# Nanobody substitutions against a Rap1a/Tai family immunity protein

Our target is a Rap1a/Tai family immunity protein from Pseudomonas.

Target sequence: MKKIKWAVAAALLMSGQAWSATGNDLISWVPSYERDAMTWESGMLLGYVSGASNMLNGVVFCAPKATNGQNTAIVIKFLKNNPERWGEDATSLVYDALTNSYPKCKKA

Starting nanobody, numbered sequentially like the target: QVQLQESGGGLVQAGGSLRLSCAASGNLENVAAMGWYRQAPGKERELVAGIYGNGRLIYADSVKGRFTISRDNAKNTVYLQMNSLKPEDTAVYYCAVLRLRVGRKITFDSYWGQGTQVTVSS

Co-folded model of the target and the binder:
């Protein structure tokens, strides 16, 4: 089984390389994740959301206790509630899902 | 619009230590991550260590326990303390900054230093 580990997926986002995933890619990975299957698809969903959330948390929203599982659940709910948006950029969808769910960071 | 100045590279014997510094200047709003990448001849550039905007750290498996990344927010400077160096750590080390850009799309714009050579002799 070829599986991208969570840390590897997060590192890919941190490399600054554009990854052209869309909401359609994200939603296609959801069935495996929800079944707790140890598949490439489950790892990609968790890794993508975790990578994006780590870059956003502490910058645009502040949720120091949020877990990767919680953030993934929020993204899944957002996608299921917004099927008309599945063609949009995956990072933008994750951004909207999480910023709608967590408070903005306070200015120091 | 971000300028990065790296320093601290050089030649060192195996088992030795080096400390790399990267001073960032320019527009530092919405910095999502800062970190170090390296590229050895004939190999792809790889992440070595990074600090996310929320302070969380990430390391490549090959350097865990030997390298430590840290940040001085007042100076906008990130450091990489490299201990127990091995010949396989020989590479050009690049500082990188990722800025969040919110427009029609959400993107992470990358800014790179010019690189500093680290050479570990056996």

Every structure and effect here comes from comparing computed models, not from measurement.

## G50->D

With G50->D in the binder's CDR2, affinity will probably decrease. The glycine only grazes target M14, and the aspartate finds no steady partner. Binder I58 picks up target W6, but binder Y52 loses target M55 and binder R56 loses target N54. A charge may be unwelcome beside this nonpolar surface.

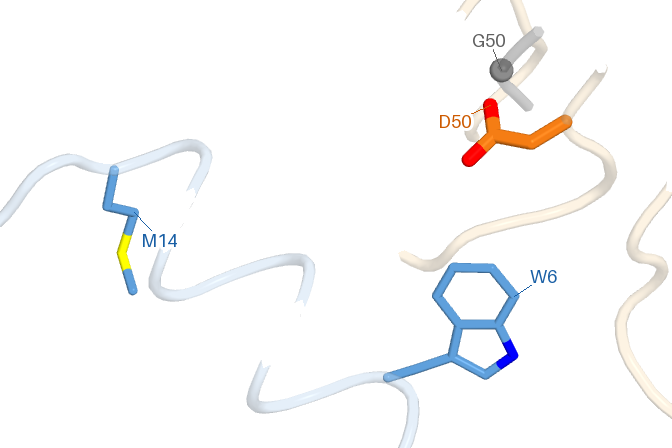
G50->D near target W6 and M14, with the old side chain gray, the new one orange and target residues blue. Here and below, any dashes link polar atoms that lie close in one sampled model; only those that persist from model to model count as bonds in the text.

## A33->K/L98->I/I106->N

The model suggests that A33->K/L98->I/I106->N greatly loosens binding relative to the parent sequence, our best design so far. In the parent, A33 in CDR1 and L98 in CDR3 touch target M14, while CDR3's I106 lies against target T91, S92 and Y95. The mutant cannot be placed reliably. Making nonpolar contacts charged or polar could be costly, but we cannot single out one substitution.

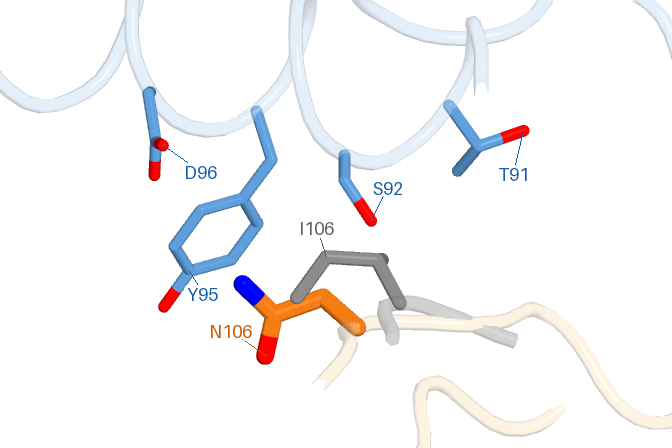
I106->N beside target T91, S92 and Y95.

## L57->T

Now, when it comes to L57->T in CDR2, predicted binding stays about where it was. Neither side chain makes steady contact with the target, which probably explains the indifference. We keep leucine.

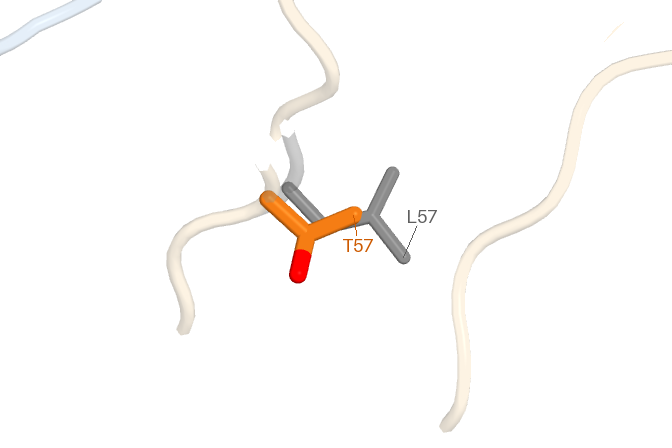
L57->T, with no target residue close enough to draw.

## G53->A/I58->Q/L98->H

With G53->A/I58->Q/L98->H, affinity will probably increase, and this mutant becomes the parent sequence. Binder positions 53 and 58, in CDR2, only brush the target before and after. At 98, leucine contacts target M14, whereas histidine reaches both M14 and M55.

Elsewhere, binder A33 gains target M55, binder L100 gains target V59, and binder R56 trades packing against target N54 for a hydrogen bond. This comparison alone cannot divide the credit.

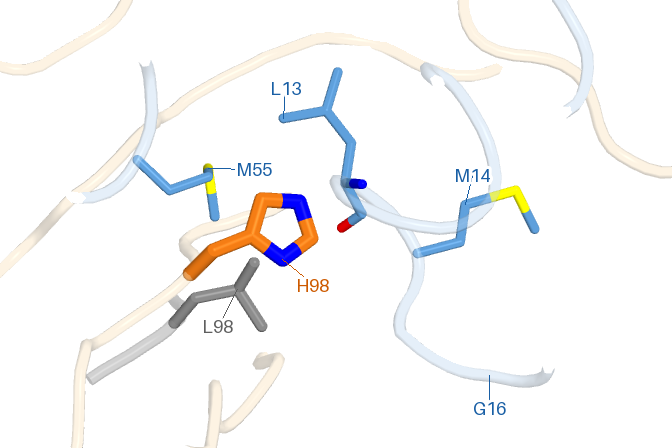
L98->H among target L13, M14 and M55.

## H98->L

The modeled complex suggests that reverting just H98->L loosens binding. Leucine still touches target M14 and M55, and even adds L13. However, binder N54 loses a hydrogen bond to the backbone of target N57, and binder K105 leaves target D89. We can infer that histidine contributes something beyond nonpolar packing, so it stays.

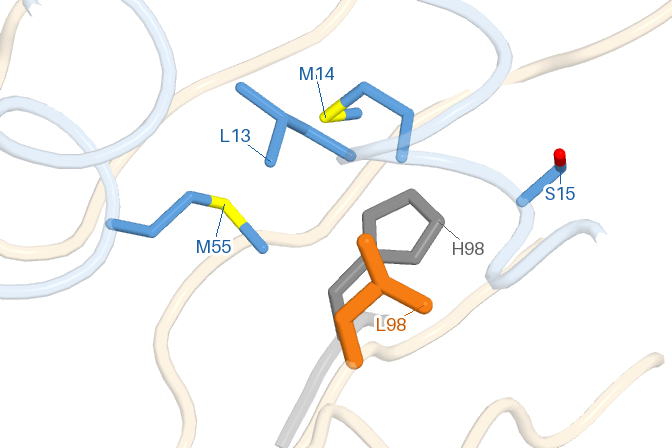
H98->L beside target L13, M14 and M55.

## F108->L

For F108->L in CDR3, predicted binding gets much worse. Phenylalanine rests on target M55, and leucine reaches both M14 and M55. Binder Q58 also gains a hydrogen bond to the backbone of target A7. But binder Y37, H98 and I106 lose their packing on target M14, M55 and S92, respectively. Perhaps the broad ring supports its neighbors in a way leucine cannot.

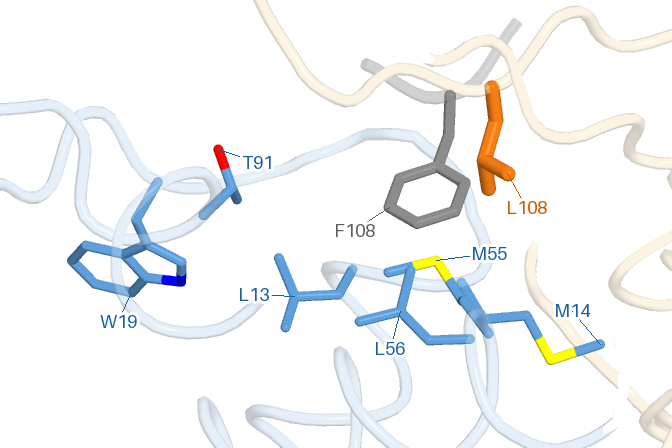
F108->L near target M14, M55 and T91.

## N30->D/V31->Q/F108->Y

With N30->D/V31->Q/F108->Y, affinity will probably fall sharply. In the parent's CDR1, N30 contacts target V59 and V31 skims it, while F108 in CDR3 meets target M55. The model finds no trustworthy arrangement for the mutant. Tyrosine keeps the ring, but we cannot separate the effect of its hydroxyl from the CDR1 changes.

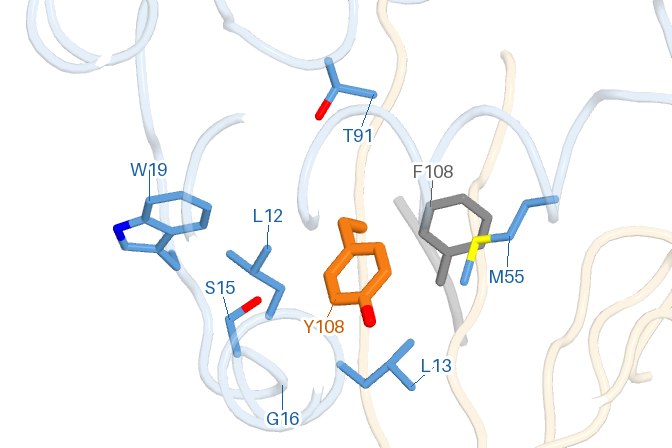
F108->Y near target L13, W19 and M55.

## V102->I

The modeled complex suggests that V102->I in CDR3 tightens binding, so we carry it forward. Both residues lean on Y95, in a target helix. Isoleucine keeps valine's branching and adds a carbon, which may cover the aromatic ring more fully, although no new partner appears.

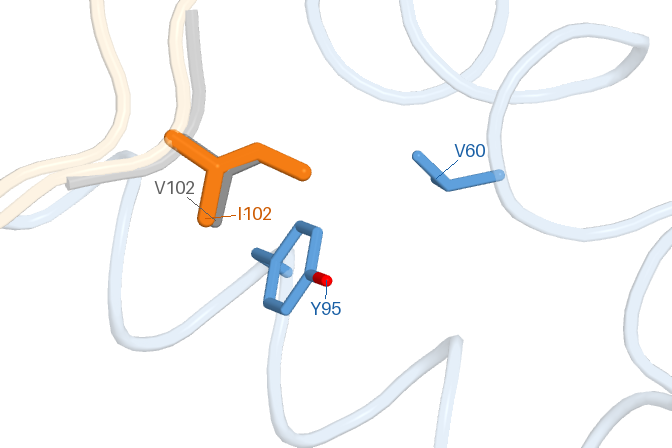
V102->I with target V60 and Y95.

## Y52->A/N54->P/F108->L

Turning to Y52->A/N54->P/F108->L, predicted binding gets far worse. In the parent's CDR2, Y52 spans target L13, N54 and M55, and binder N54 hydrogen-bonds to the backbone of target N57. Binder F108 touches target M55 and makes a backbone hydrogen bond with S15.

No dependable complex emerges for the mutant. F108->L was already costly alone, so we cannot tell what removing the tyrosine ring or introducing proline adds.

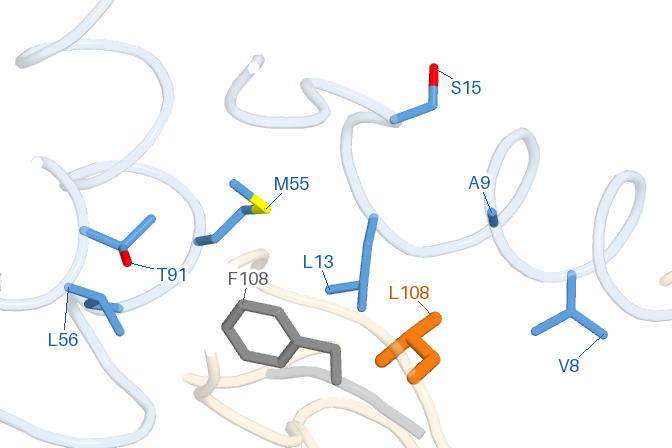
F108->L near target L13, S15 and M55.

## F108->R

With F108->R, affinity will probably drop steeply. Arginine keeps the contact with target M55, adds G16 and W19, and hydrogen-bonds to the backbone of L13, M14 and S15. That sounds attractive, but the whole binder shifts. Its framework residues Y37 and L47 move from target L13 toward M14, and its H98 loses a hydrogen bond to the L13 backbone. As with leucine, new local contacts apparently fail to make up for disturbed neighbors.

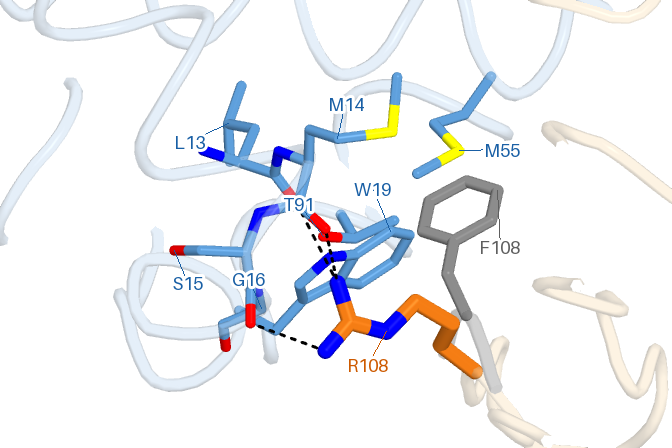
F108->R among target L13, M14, S15, W19 and M55.

## G50->P

The model suggests that G50->P tightens binding, giving us a new parent sequence. Glycine has no steady partner here, whereas proline nestles against W6 and L13 on the target's first helix. Its compact, nonpolar ring plausibly fills an empty space. The predicted gain comes despite binder A33 losing target M55, binder Y37 losing target L13, and binder N54 losing its hydrogen bond to target N57.

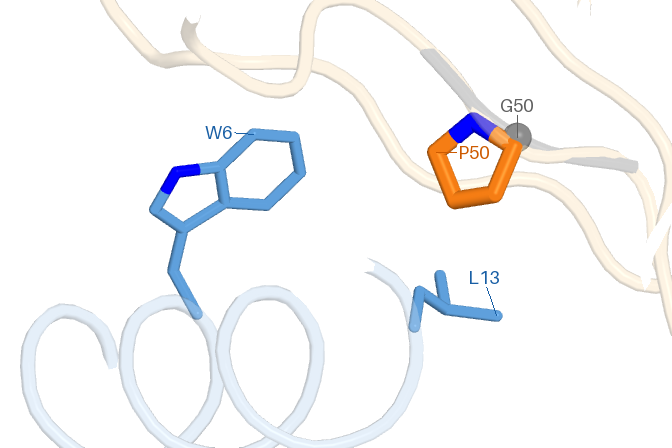
G50->P against target W6 and L13.

## H98->L with P50 present

Now, when it comes to H98->L in this parent, predicted binding gets much worse. Histidine packs against target L13 and hydrogen-bonds to its backbone. Leucine's side chain cannot make that bond, and it settles on target M14 and M55. The binder shifts, and its L47 loses target W6, A10 and L13. Histidine is thus favored in both backgrounds, possibly because its polar ring helps set the binder's position.

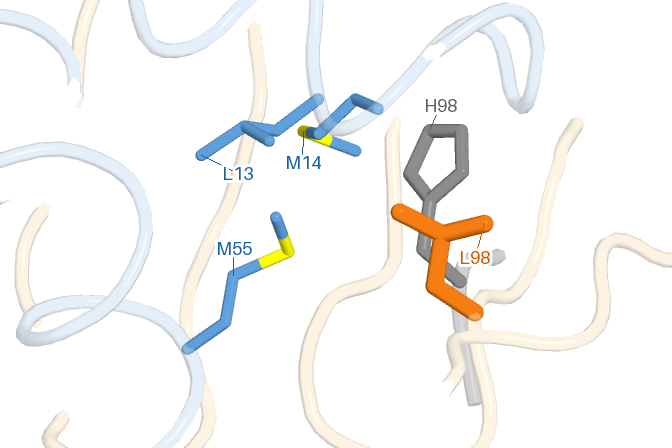
H98->L near target L13, M14 and M55.

## L100->Y

With L100->Y in CDR3, affinity will probably decrease greatly. Leucine sits among target L56, V59 and V60, a nonpolar patch where a helix runs into a loop. The tyrosine mutant has no convincing bound position, so its contacts are unknown. It may simply be too bulky or polar for this spot.

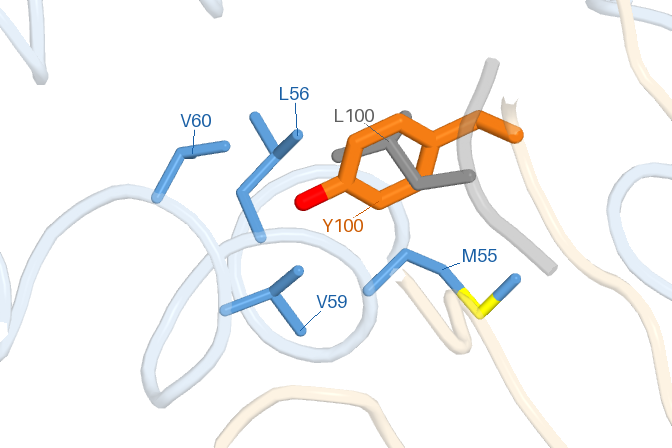
L100->Y laid onto the parent's pose, beside target L56, V59 and V60.

## N54->D

The modeled complex suggests that N54->D in the binder leaves binding essentially unchanged. Asparagine and aspartate are similar in shape, and both rest against N57 in a target loop. The charge seems tolerated without being useful, so asparagine stays.

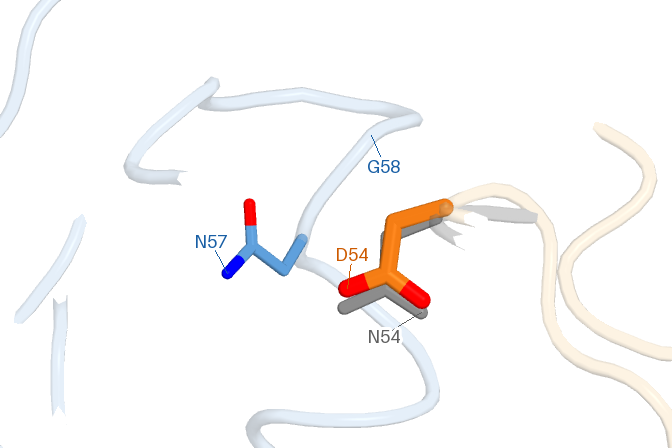
Binder N54->D beside target N57 and G58.

## Y52->K/H98->L/I102->V

As for Y52->K/H98->L/I102->V, predicted binding gets far worse. The substitutions remove a ring lying on target N54 and M55, give up the histidine that bonds to target L13, and shorten the side chain on target Y95. The model cannot dock this mutant with any certainty. Two of the changes undo favorable choices, so lysine's own effect remains unknown.

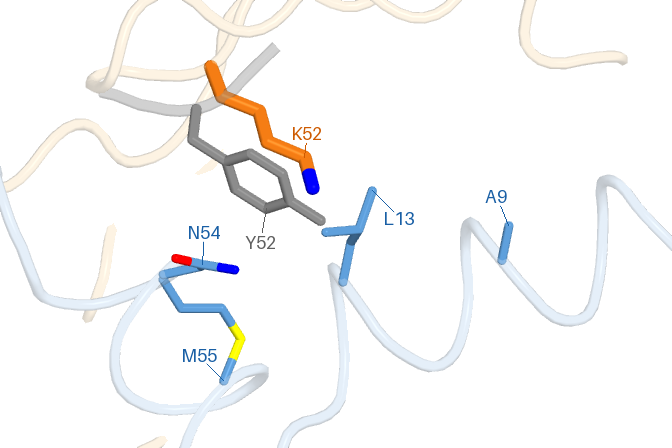
Y52->K near target L13, N54 and M55.

## P50->D

With P50->D, affinity will probably fall a long way. Proline's packing on target W6 and L13 disappears, and aspartate only brushes M14. The binder shifts: its Y52 gains target W6 and its N54 and R56 engage target N54, but its Y37 and L47 lose contacts with the first helix. Aspartate loses to both glycine and proline, consistent with a site that disfavors negative charge.

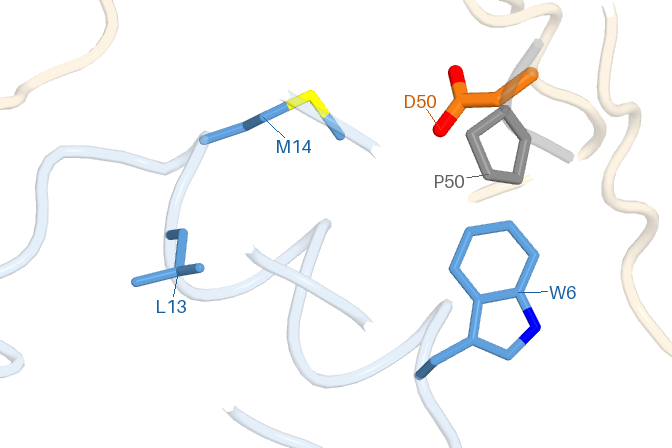
P50->D near target W6, L13 and M14.

## The resulting design

Our best design carries G50->P/G53->A/I58->Q/L98->H/V102->I. It is predicted to bind far better than the start, and its interface is modeled with confidence.

Final sequence: QVQLQESGGGLVQAGGSLRLSCAASGNLENVAAMGWYRQAPGKERELVAPIYANGRLQYADSVKGRFTISRDNAKNTVYLQMNSLKPEDTAVYYCAVHRLRIGRKITFDSYWGQGTQVTVSS

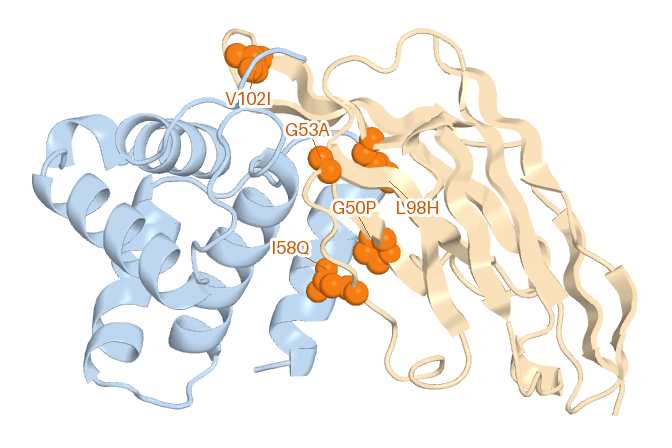
The whole final complex, with the target pale blue, the binder pale orange and side chains that differ from the start as orange spheres.

## What this target wants

The predictions favor a largely nonpolar interface with a few well-placed hydrogen bonds. The target's first helix, around W6, A10, L13 and M14, is covered by binder Y37, L47 and P50. Compact proline is preferred at 50, and histidine, which can bond to the target's L13 backbone, is preferred over leucine at 98.

Around target M55, the models favor phenylalanine at binder 108, with Y52 also in contact. Target L56, V59 and V60 suit leucine at binder 100, and target Y95 suits isoleucine at 102, alongside binder I106. Binder Y52 and I106 were changed only in combinations, so their individual importance is less certain.

The predictions argue against aspartate at binder 50, tyrosine at 100, and leucine or arginine at 108, while threonine at 57 and aspartate at 54 make little difference. Above all, they favor side chains that fit while preserving the packing around them.